A nanobody against a bacterial nucleotidyltransferase domain protein

The starting design is a nanobody whose three CDR loops sit across a helix of its target, a bacterial nucleotidyltransferase domain-containing protein. All structures and binding effects here are inferred by computation rather than observed. Numbering is sequential along each chain, not by an antibody scheme.

Target: MRPYIEAYRRRIRGARVSRRQRAELARELALGCAQKLADEFGATRVYLCGSLAEGRFRLTSDIDLAVEGLAPEKFFKASAAIARFARDFDVDLIPFETYKYQAEILEKGQILYECNREQSVAPAQCCPKKRAGEVE

Starting design: QVQLVESGGGLVQPGGSLRLSCAASGFTINYTIMYWVRQAPGKGPEWLSHMFSYNGYTKYTDSVKGRFTISRDNAKNTLYLQMNSLKPDDTAVYYCVARRASYGLLTYWGQGTQVTVSS

Folding the sequences together gives this model.
Amino acid sequence: MRPYIEAYRRRIRGARVSRRQRAELARELALGCAQKLADEFGATRVYLCGSLAEGRFRLTSDIDLAVEGLAPEKFFKASAAIARFARDFDVDLIPFETYKYQAEILEKGQILYECNREQSVAPAQCCPKKRAGEVE
Amino acid sequence: QVQLVESGGGLVQPGGSLRLSCAASGFTINYTIMYWVRQAPGKGPEWLSHMFSYNGYTKYTDSVKGRFTISRDNAKNTLYLQMNSLKPDDTAVYYCVARRASYGLLTYWGQGTQVTVSS
Repeated sequence: MRPYIEAYRRRIRGARVSRRQRAELARELALGCAQKLADEFGATRVYLCGSLAEGRFRLTSDIDLAVEGLAPEKFFKASAAIARFARDFDVDLIPFETYKYQAEILEKGQILYECNREQSVAPAQCCPKKRAGEVE
Repeated sequence: QVQLVESGGGLVQPGGSLRLSCAASGFTINYTIMYWVRQAPGKGPEWLSHMFSYNGYTKYTDSVKGRFTISRDNAKNTLYLQMNSLKPDDTAVYYCVARRASYGLLTYWGQGTQVTVSS
């Protein structure tokens, strides 16, 4: 009687540990994705959102990222690059500027990358200067 | 308790080489973005390179590309910066930096190692 209950309890404990470990890896991969979006696609701010940001990540959950400063014509290429970068996870990329539920991301999300000129440690992590004579 | 310890700095002539090391403890560098940053006297910090060891992703600033190489030894939990063709303008304190996204977003800096390129 006791041996099969203990085996079942070990499997349940193993699943909880696996979820926690996968969520921790997912957070670190999300940070890497944010850096790559900034480096190669000009992203100015990247949020972690969805189940991972809210602490309810499951083994089959996606990594959900919302991005500012990504030109719309670059979304397919950026999404493909991020999918390859974080190959062990599905990544959903959301354009923050046009997303219907921005308020939820601001409330429940986590900023992973932000171009902040006062605190930037790298030139590639800062917002580009406006070109001379342009008004937008 | 996260700790980053740089070593390998020193005085070198122009055209010389140095290899910096950053020994990390309290976390595994496998899943962490690691950065090399330098600060010259009277200047702000300058990002040089970063690496995401999980997939080998690297990036360099233009001024060091082709001269500096970021690498790691995951078994030793150590990040490296191989610096070749050193110039007087490379004189600075060099820092190892880690960003972690576990609970909250945390940035850790090492104490720095001095590199001086001078005749």

The target helix presents Leu25, Leu29 and Leu31 among the polar Glu28, Gln35 and Asp39. CDR1 lies against it, CDR2 also reaches target Phe85, and CDR3 extends to a target strand at Leu112. The framework meets target Val121. Every mutation is in the nanobody, and the starting design is the first running best.

When Asn55Gly + Arg99Glu is introduced, predicted binding is greatly weakened. Asn55 and Arg99 hydrogen-bond to the target backbone at Phe85 and Leu112, respectively. The variant cannot be placed reliably, perhaps because neither glycine nor glutamate has a side-chain donor for those bonds.

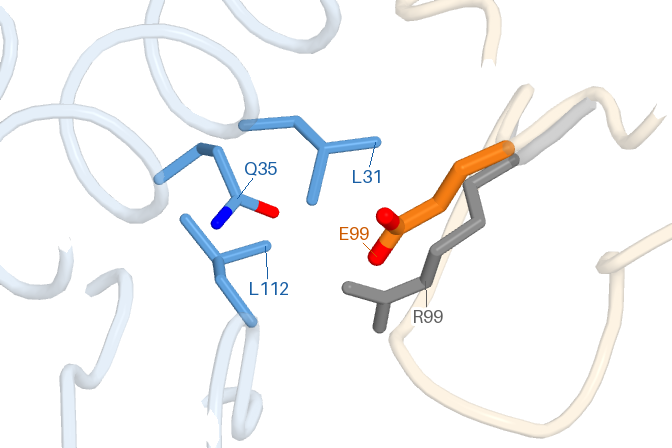
Arg99Glu on the earlier pose, with the old side chain gray, the new one orange, and target Leu31, Gln35 and Leu112 blue. Only one of the repeated predictions is pictured each time, with dashes for its possible hydrogen bonds; a bond that most other predictions lack is treated as absent in the text.

It would seem that Asn55Tyr + Arg100Asn leaves predicted affinity far lower. A bulky ring replaces the amide bonded to target Phe85, while Arg100 only grazes target Glu28 and Leu31. No dependable pose emerges to show which change matters.

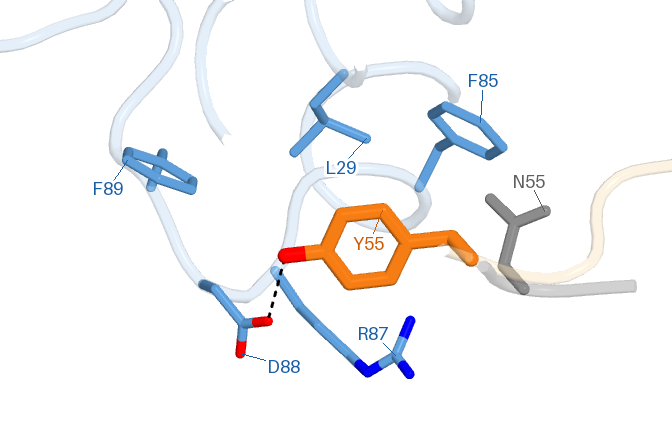
Asn55Tyr beside target Phe85, Arg87 and Asp88.

Given Phe52Trp + Leu105Gln, binding is expected to be sharply diminished. Phe52 rests on target Leu29, Gly32 and Phe85, and Leu105 on target Leu31 and Leu112. The variant's placement is uncertain, but extra bulk and added polarity could each disturb these nonpolar contacts.

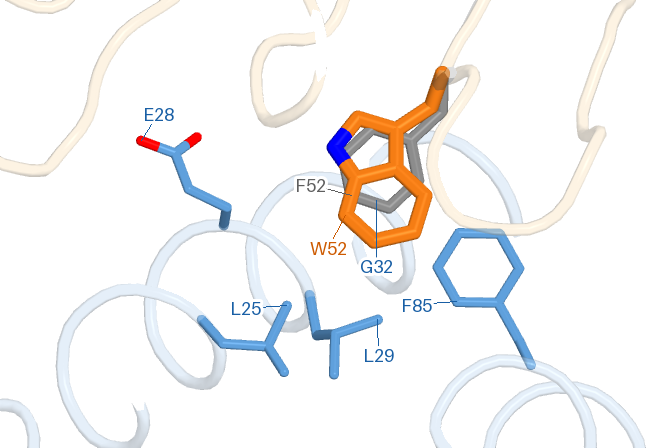
Phe52Trp among target Leu29, Gly32 and Phe85.

When Tyr57Pro enters the running best, modelled binding is much weaker. The tyrosine lies against target Lys36, Asp39 and Phe85 and hydrogen-bonds to that aspartate. Proline offers neither aromatic ring nor hydroxyl and may distort CDR2, which could explain why no convincing complex forms.

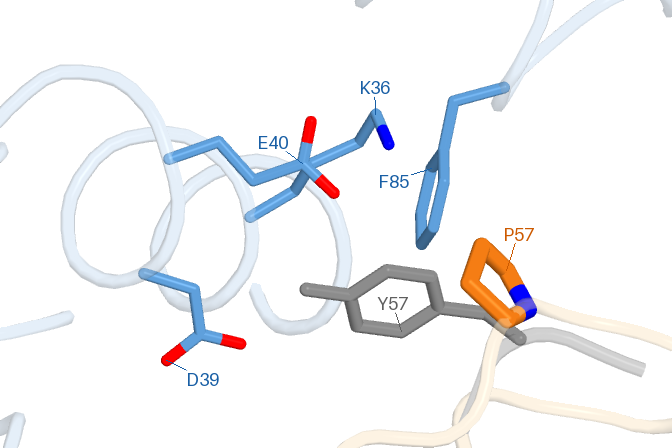
Tyr57Pro on the earlier pose, near target Lys36, Asp39 and Phe85.

Tyr35Asn appears to leave computed affinity about where it was, and is not carried forward. A hydrogen bond to target Gln35 gives way to contact with target Val121, while nanobody Arg99 and Trp109 lose their target contacts. The contacts do not explain why this costs so little.

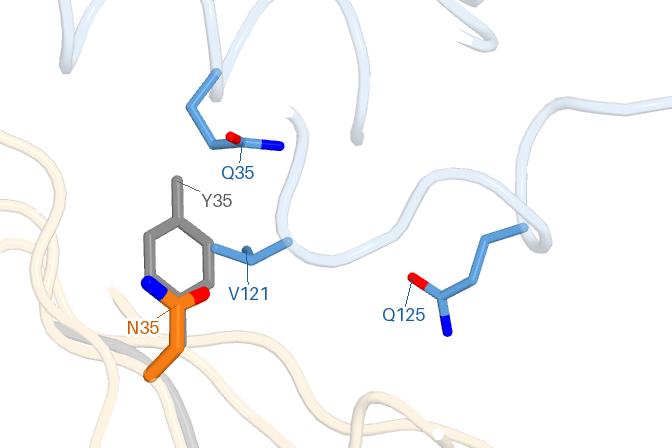
Tyr35Asn with target Gln35, Val121 and Gln125.

With Phe52Ile + Ala101Leu, the expectation is much poorer binding. The pose shifts: Ile52 trades target Leu29 for Gln35, and Leu101 trades target Leu31 for Leu112. Nanobody Tyr57 comes off target Lys36 and Phe85, and nanobody Leu105 off target Leu112, so the new shapes may unseat their neighbours.

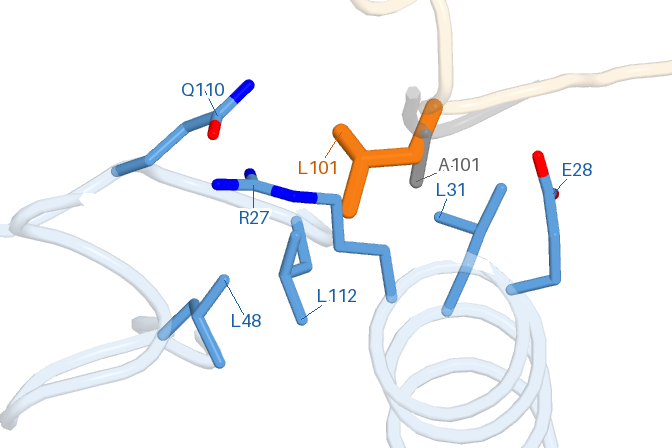
Ala101Leu near target Arg27, Glu28, Leu31 and Leu112.

When Lys59Gly + Ser102Asp is introduced, predicted binding falls steeply. Lys59 touches target Asp39, and Ser102 skims target Arg27 and Glu28. There is no trustworthy pose, but removing a positive charge and adding a negative one near target acids is plausibly unfavorable.

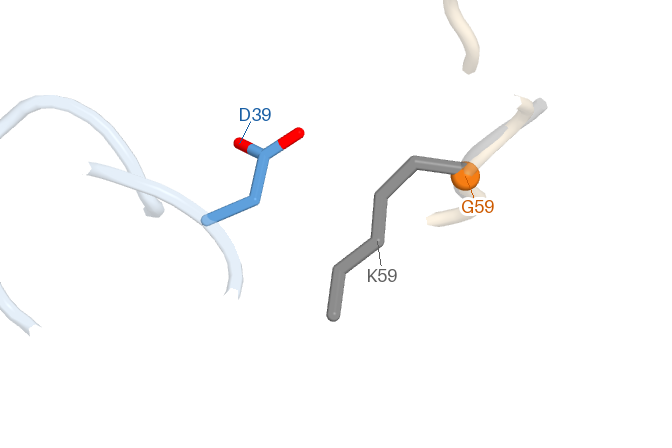
Lys59Gly on the earlier pose, beside target Asp39.

It would seem that Phe52Trp alone leaves modelled affinity far lower. With no second mutation involved, the larger ring is enough to lose a defined pose. The space over target Leu29, Gly32 and Phe85 probably fits a phenyl ring more easily than an indole.

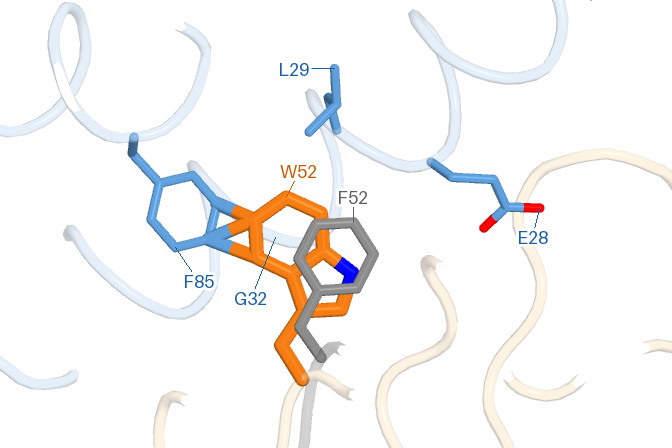
Phe52Trp with target Glu28, Leu29, Gly32 and Phe85.

Given Tyr31Ser + Ile33Leu, binding is expected to improve, and this variant becomes the running best. Ser31 only brushes target Leu25 and Glu28, where tyrosine leaned on them. Leu33 keeps target Leu31 and Gln35, though both it and nanobody Phe52 leave target Gly32. Lost contacts do not explain a gain, but a less crowded CDR1 may sit more comfortably.

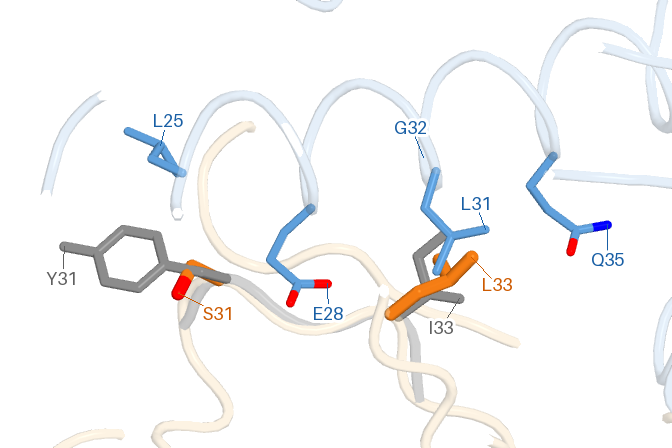
Tyr31Ser + Ile33Leu along target Leu25, Glu28, Leu31, Gly32 and Gln35.

When Arg99Asn + Arg100Ile is added to this running best, computed binding is greatly weakened. No reliable pose remains. Asparagine is probably too short to lie along target Leu31 and reach the backbone of target Leu112 as Arg99 does, and CDR3 also loses two positive charges.

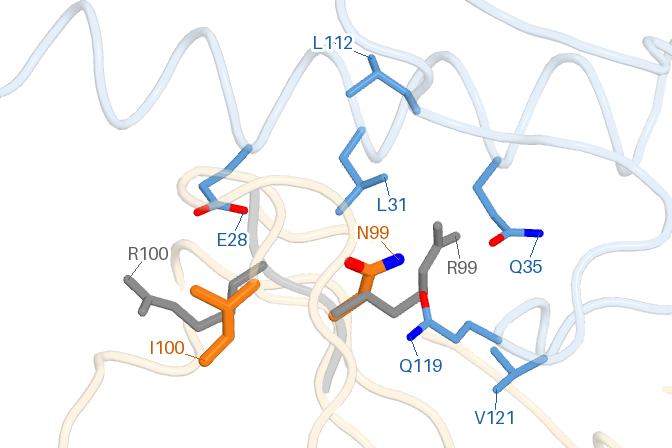
Arg99Asn + Arg100Ile on the earlier pose, near target Glu28, Leu31 and Leu112.

Leu33Asn + Phe52Trp appears to leave predicted affinity much lower. An amide replaces the leucine against target Leu31 and Gln35, and the nanobody finds no settled position. Since tryptophan was already costly alone, this says little about Asn33.

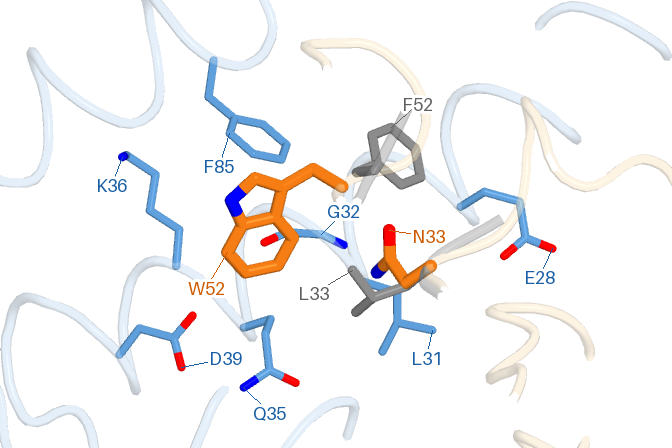
Leu33Asn + Phe52Trp on the earlier pose, with target Leu31, Gly32, Gln35 and Phe85.

Given Ser31Asp + Leu106Glu, stronger binding is expected, and both mutations are carried forward. Position 31 still only grazes target Leu25 and Glu28, and position 106 has no lasting contact before or after. The added acids may act indirectly, through loop shape or charge, but their contacts offer no explanation.

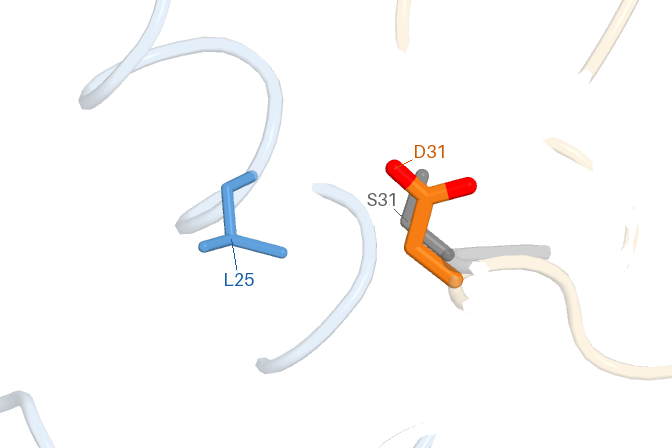
Ser31Asp beside target Leu25.

When Leu33Ile + Asn55Pro is introduced, modelled binding is much weakened. Ile33 adds contact with target Leu31, while Pro55 still touches target Phe85 but loses the hydrogen bond. Nanobody Tyr54 and Arg100 also slip off target Leu25 and Glu28, respectively. Proline is the likelier cause, though it is not tested alone.

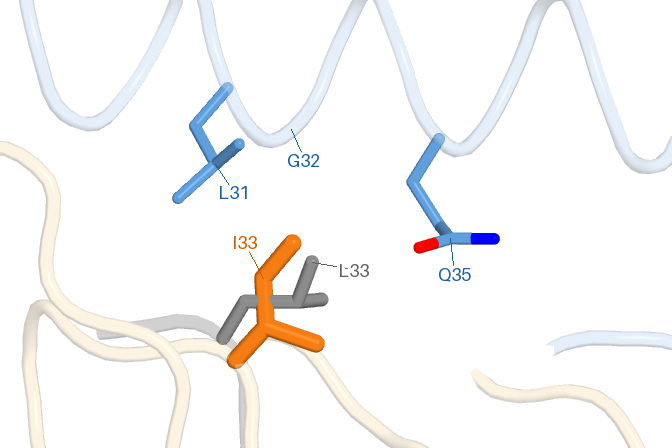
Leu33Ile against target Leu31, Gly32 and Gln35.

It would seem that Leu33Val + Tyr57Ile leaves computed affinity far lower. Valine shortens the side chain facing target Gln35, and isoleucine cannot reproduce the tyrosine's hydrogen bond to target Asp39. The pose becomes uncertain, as it did with proline at 57, consistent with a need for tyrosine.

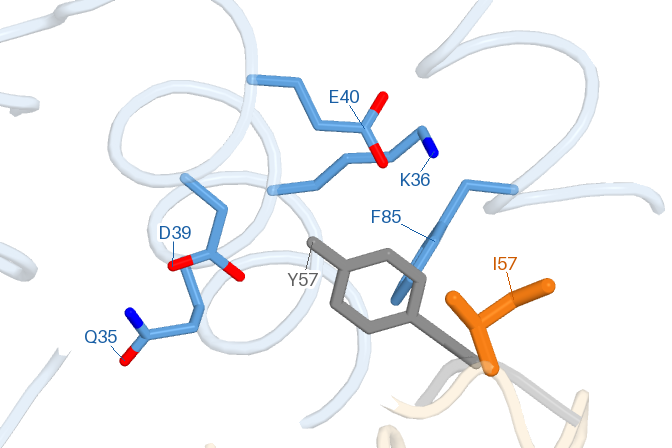
Tyr57Ile on the earlier pose, near target Lys36, Asp39 and Phe85.

With Arg100Tyr + Gly104Leu, binding is expected to be greatly diminished. In the running best, Arg100 now forms a salt bridge with target Glu28, which tyrosine scarcely reaches. Leu104 makes no lasting contact, and nanobody Trp47 leaves target Pro123. Losing the charge pair, or glycine's flexibility, could account for the drop.

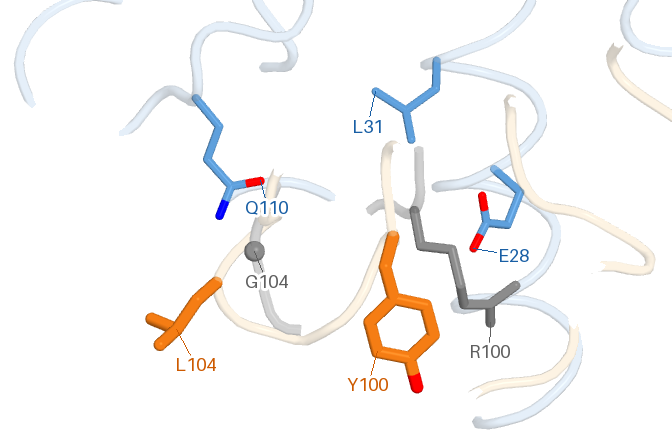
Arg100Tyr + Gly104Leu with target Glu28, Leu31 and Gln110.

When Thr107Ser is introduced, predicted binding improves, making this the running best. Neither residue holds a contact with the target, yet the pose shifts. Nanobody Ala101 gains a backbone hydrogen bond to target Gln110, and nanobody Leu105 moves from target Leu31 to Ile111 and Tyr113. Removing a methyl group may let CDR3 settle against that strand.

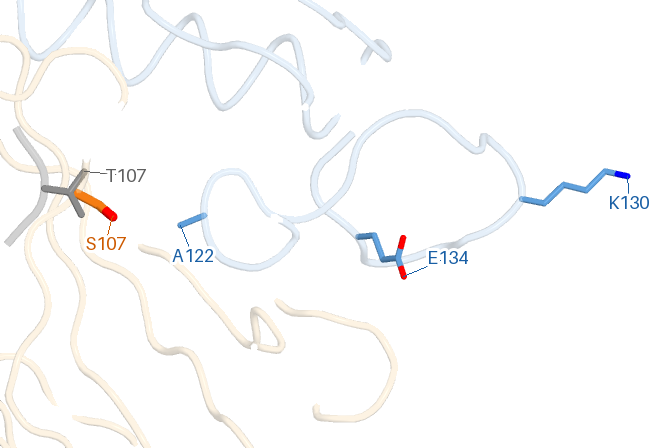
Thr107Ser with target Ala122, Lys130 and Glu134.

Phe52Ile + Ala101Lys appears to leave modelled affinity far lower. The ring against target Glu28, Leu29 and Phe85 is removed, and a long cation replaces the alanine beside target Arg27. Poorer packing and repulsion are both plausible, though no firm pose supports either.

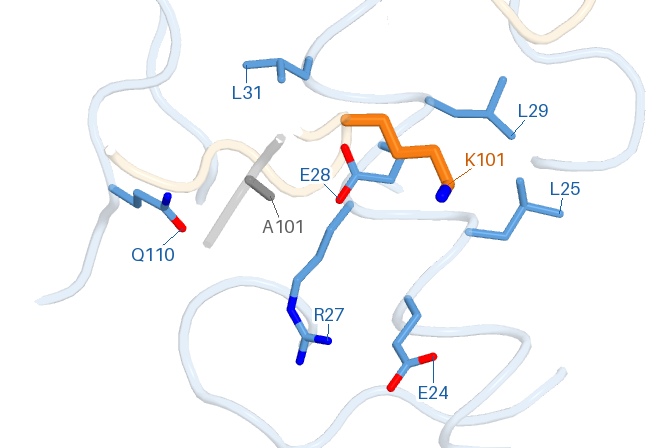
Ala101Lys on the earlier pose, near target Arg27, Glu28 and Gln110.

Given Asp31Asn + Arg99Val, much weaker binding is expected. Asp31 is peripheral, whereas valine cannot supply the hydrogen bond from Arg99 to target Leu112. That points toward position 99, but the mutations are not separated and the complex is poorly defined.

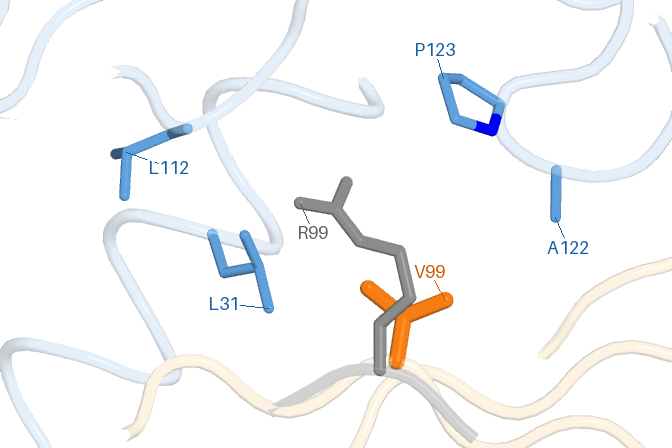
Arg99Val on the earlier pose, near target Leu31 and Leu112.

The best design overall carries Tyr31Asp + Ile33Leu + Leu106Glu + Thr107Ser. It is predicted to bind far better than the start, with a confidently modelled interface.

Final design: QVQLVESGGGLVQPGGSLRLSCAASGFTINDTLMYWVRQAPGKGPEWLSHMFSYNGYTKYTDSVKGRFTISRDNAKNTLYLQMNSLKPDDTAVYYCVARRASYGLESYWGQGTQVTVSS

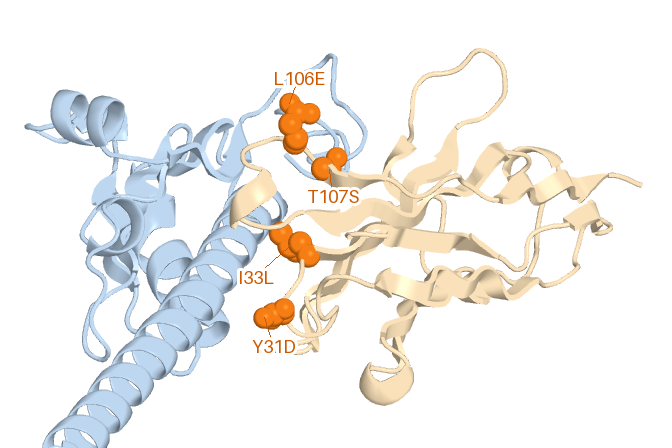
The final complex, with the target pale blue, the nanobody pale orange and the side chains that differ from the start as orange spheres.

The predictions favor a binder that covers the helix's leucines and meets the polar groups around them. In CDR2, that means Phe52 against target Leu29 and Phe85, Tyr54 over target Leu25, a small hydrogen-bonding residue such as Asn55, and His50, Tyr57 and Lys59 around target Asp39. In CDR1, aliphatic Leu33 covers target Leu31 and Gln35. In CDR3, they favor Arg99 reaching the backbone of target Leu112, Arg100 paired with target Glu28, a small Ala101, and nonpolar Leu105 on the target strand.

The clearest things to avoid are tryptophan at 52 and proline at 57. Replacing Asn55 or either CDR3 arginine, or enlarging Ala101, also looks costly, though that evidence comes only from paired mutations. The predicted gains come from keeping this core while making a conservative change at 33 and placing small or acidic side chains at the peripheral positions 31, 106 and 107.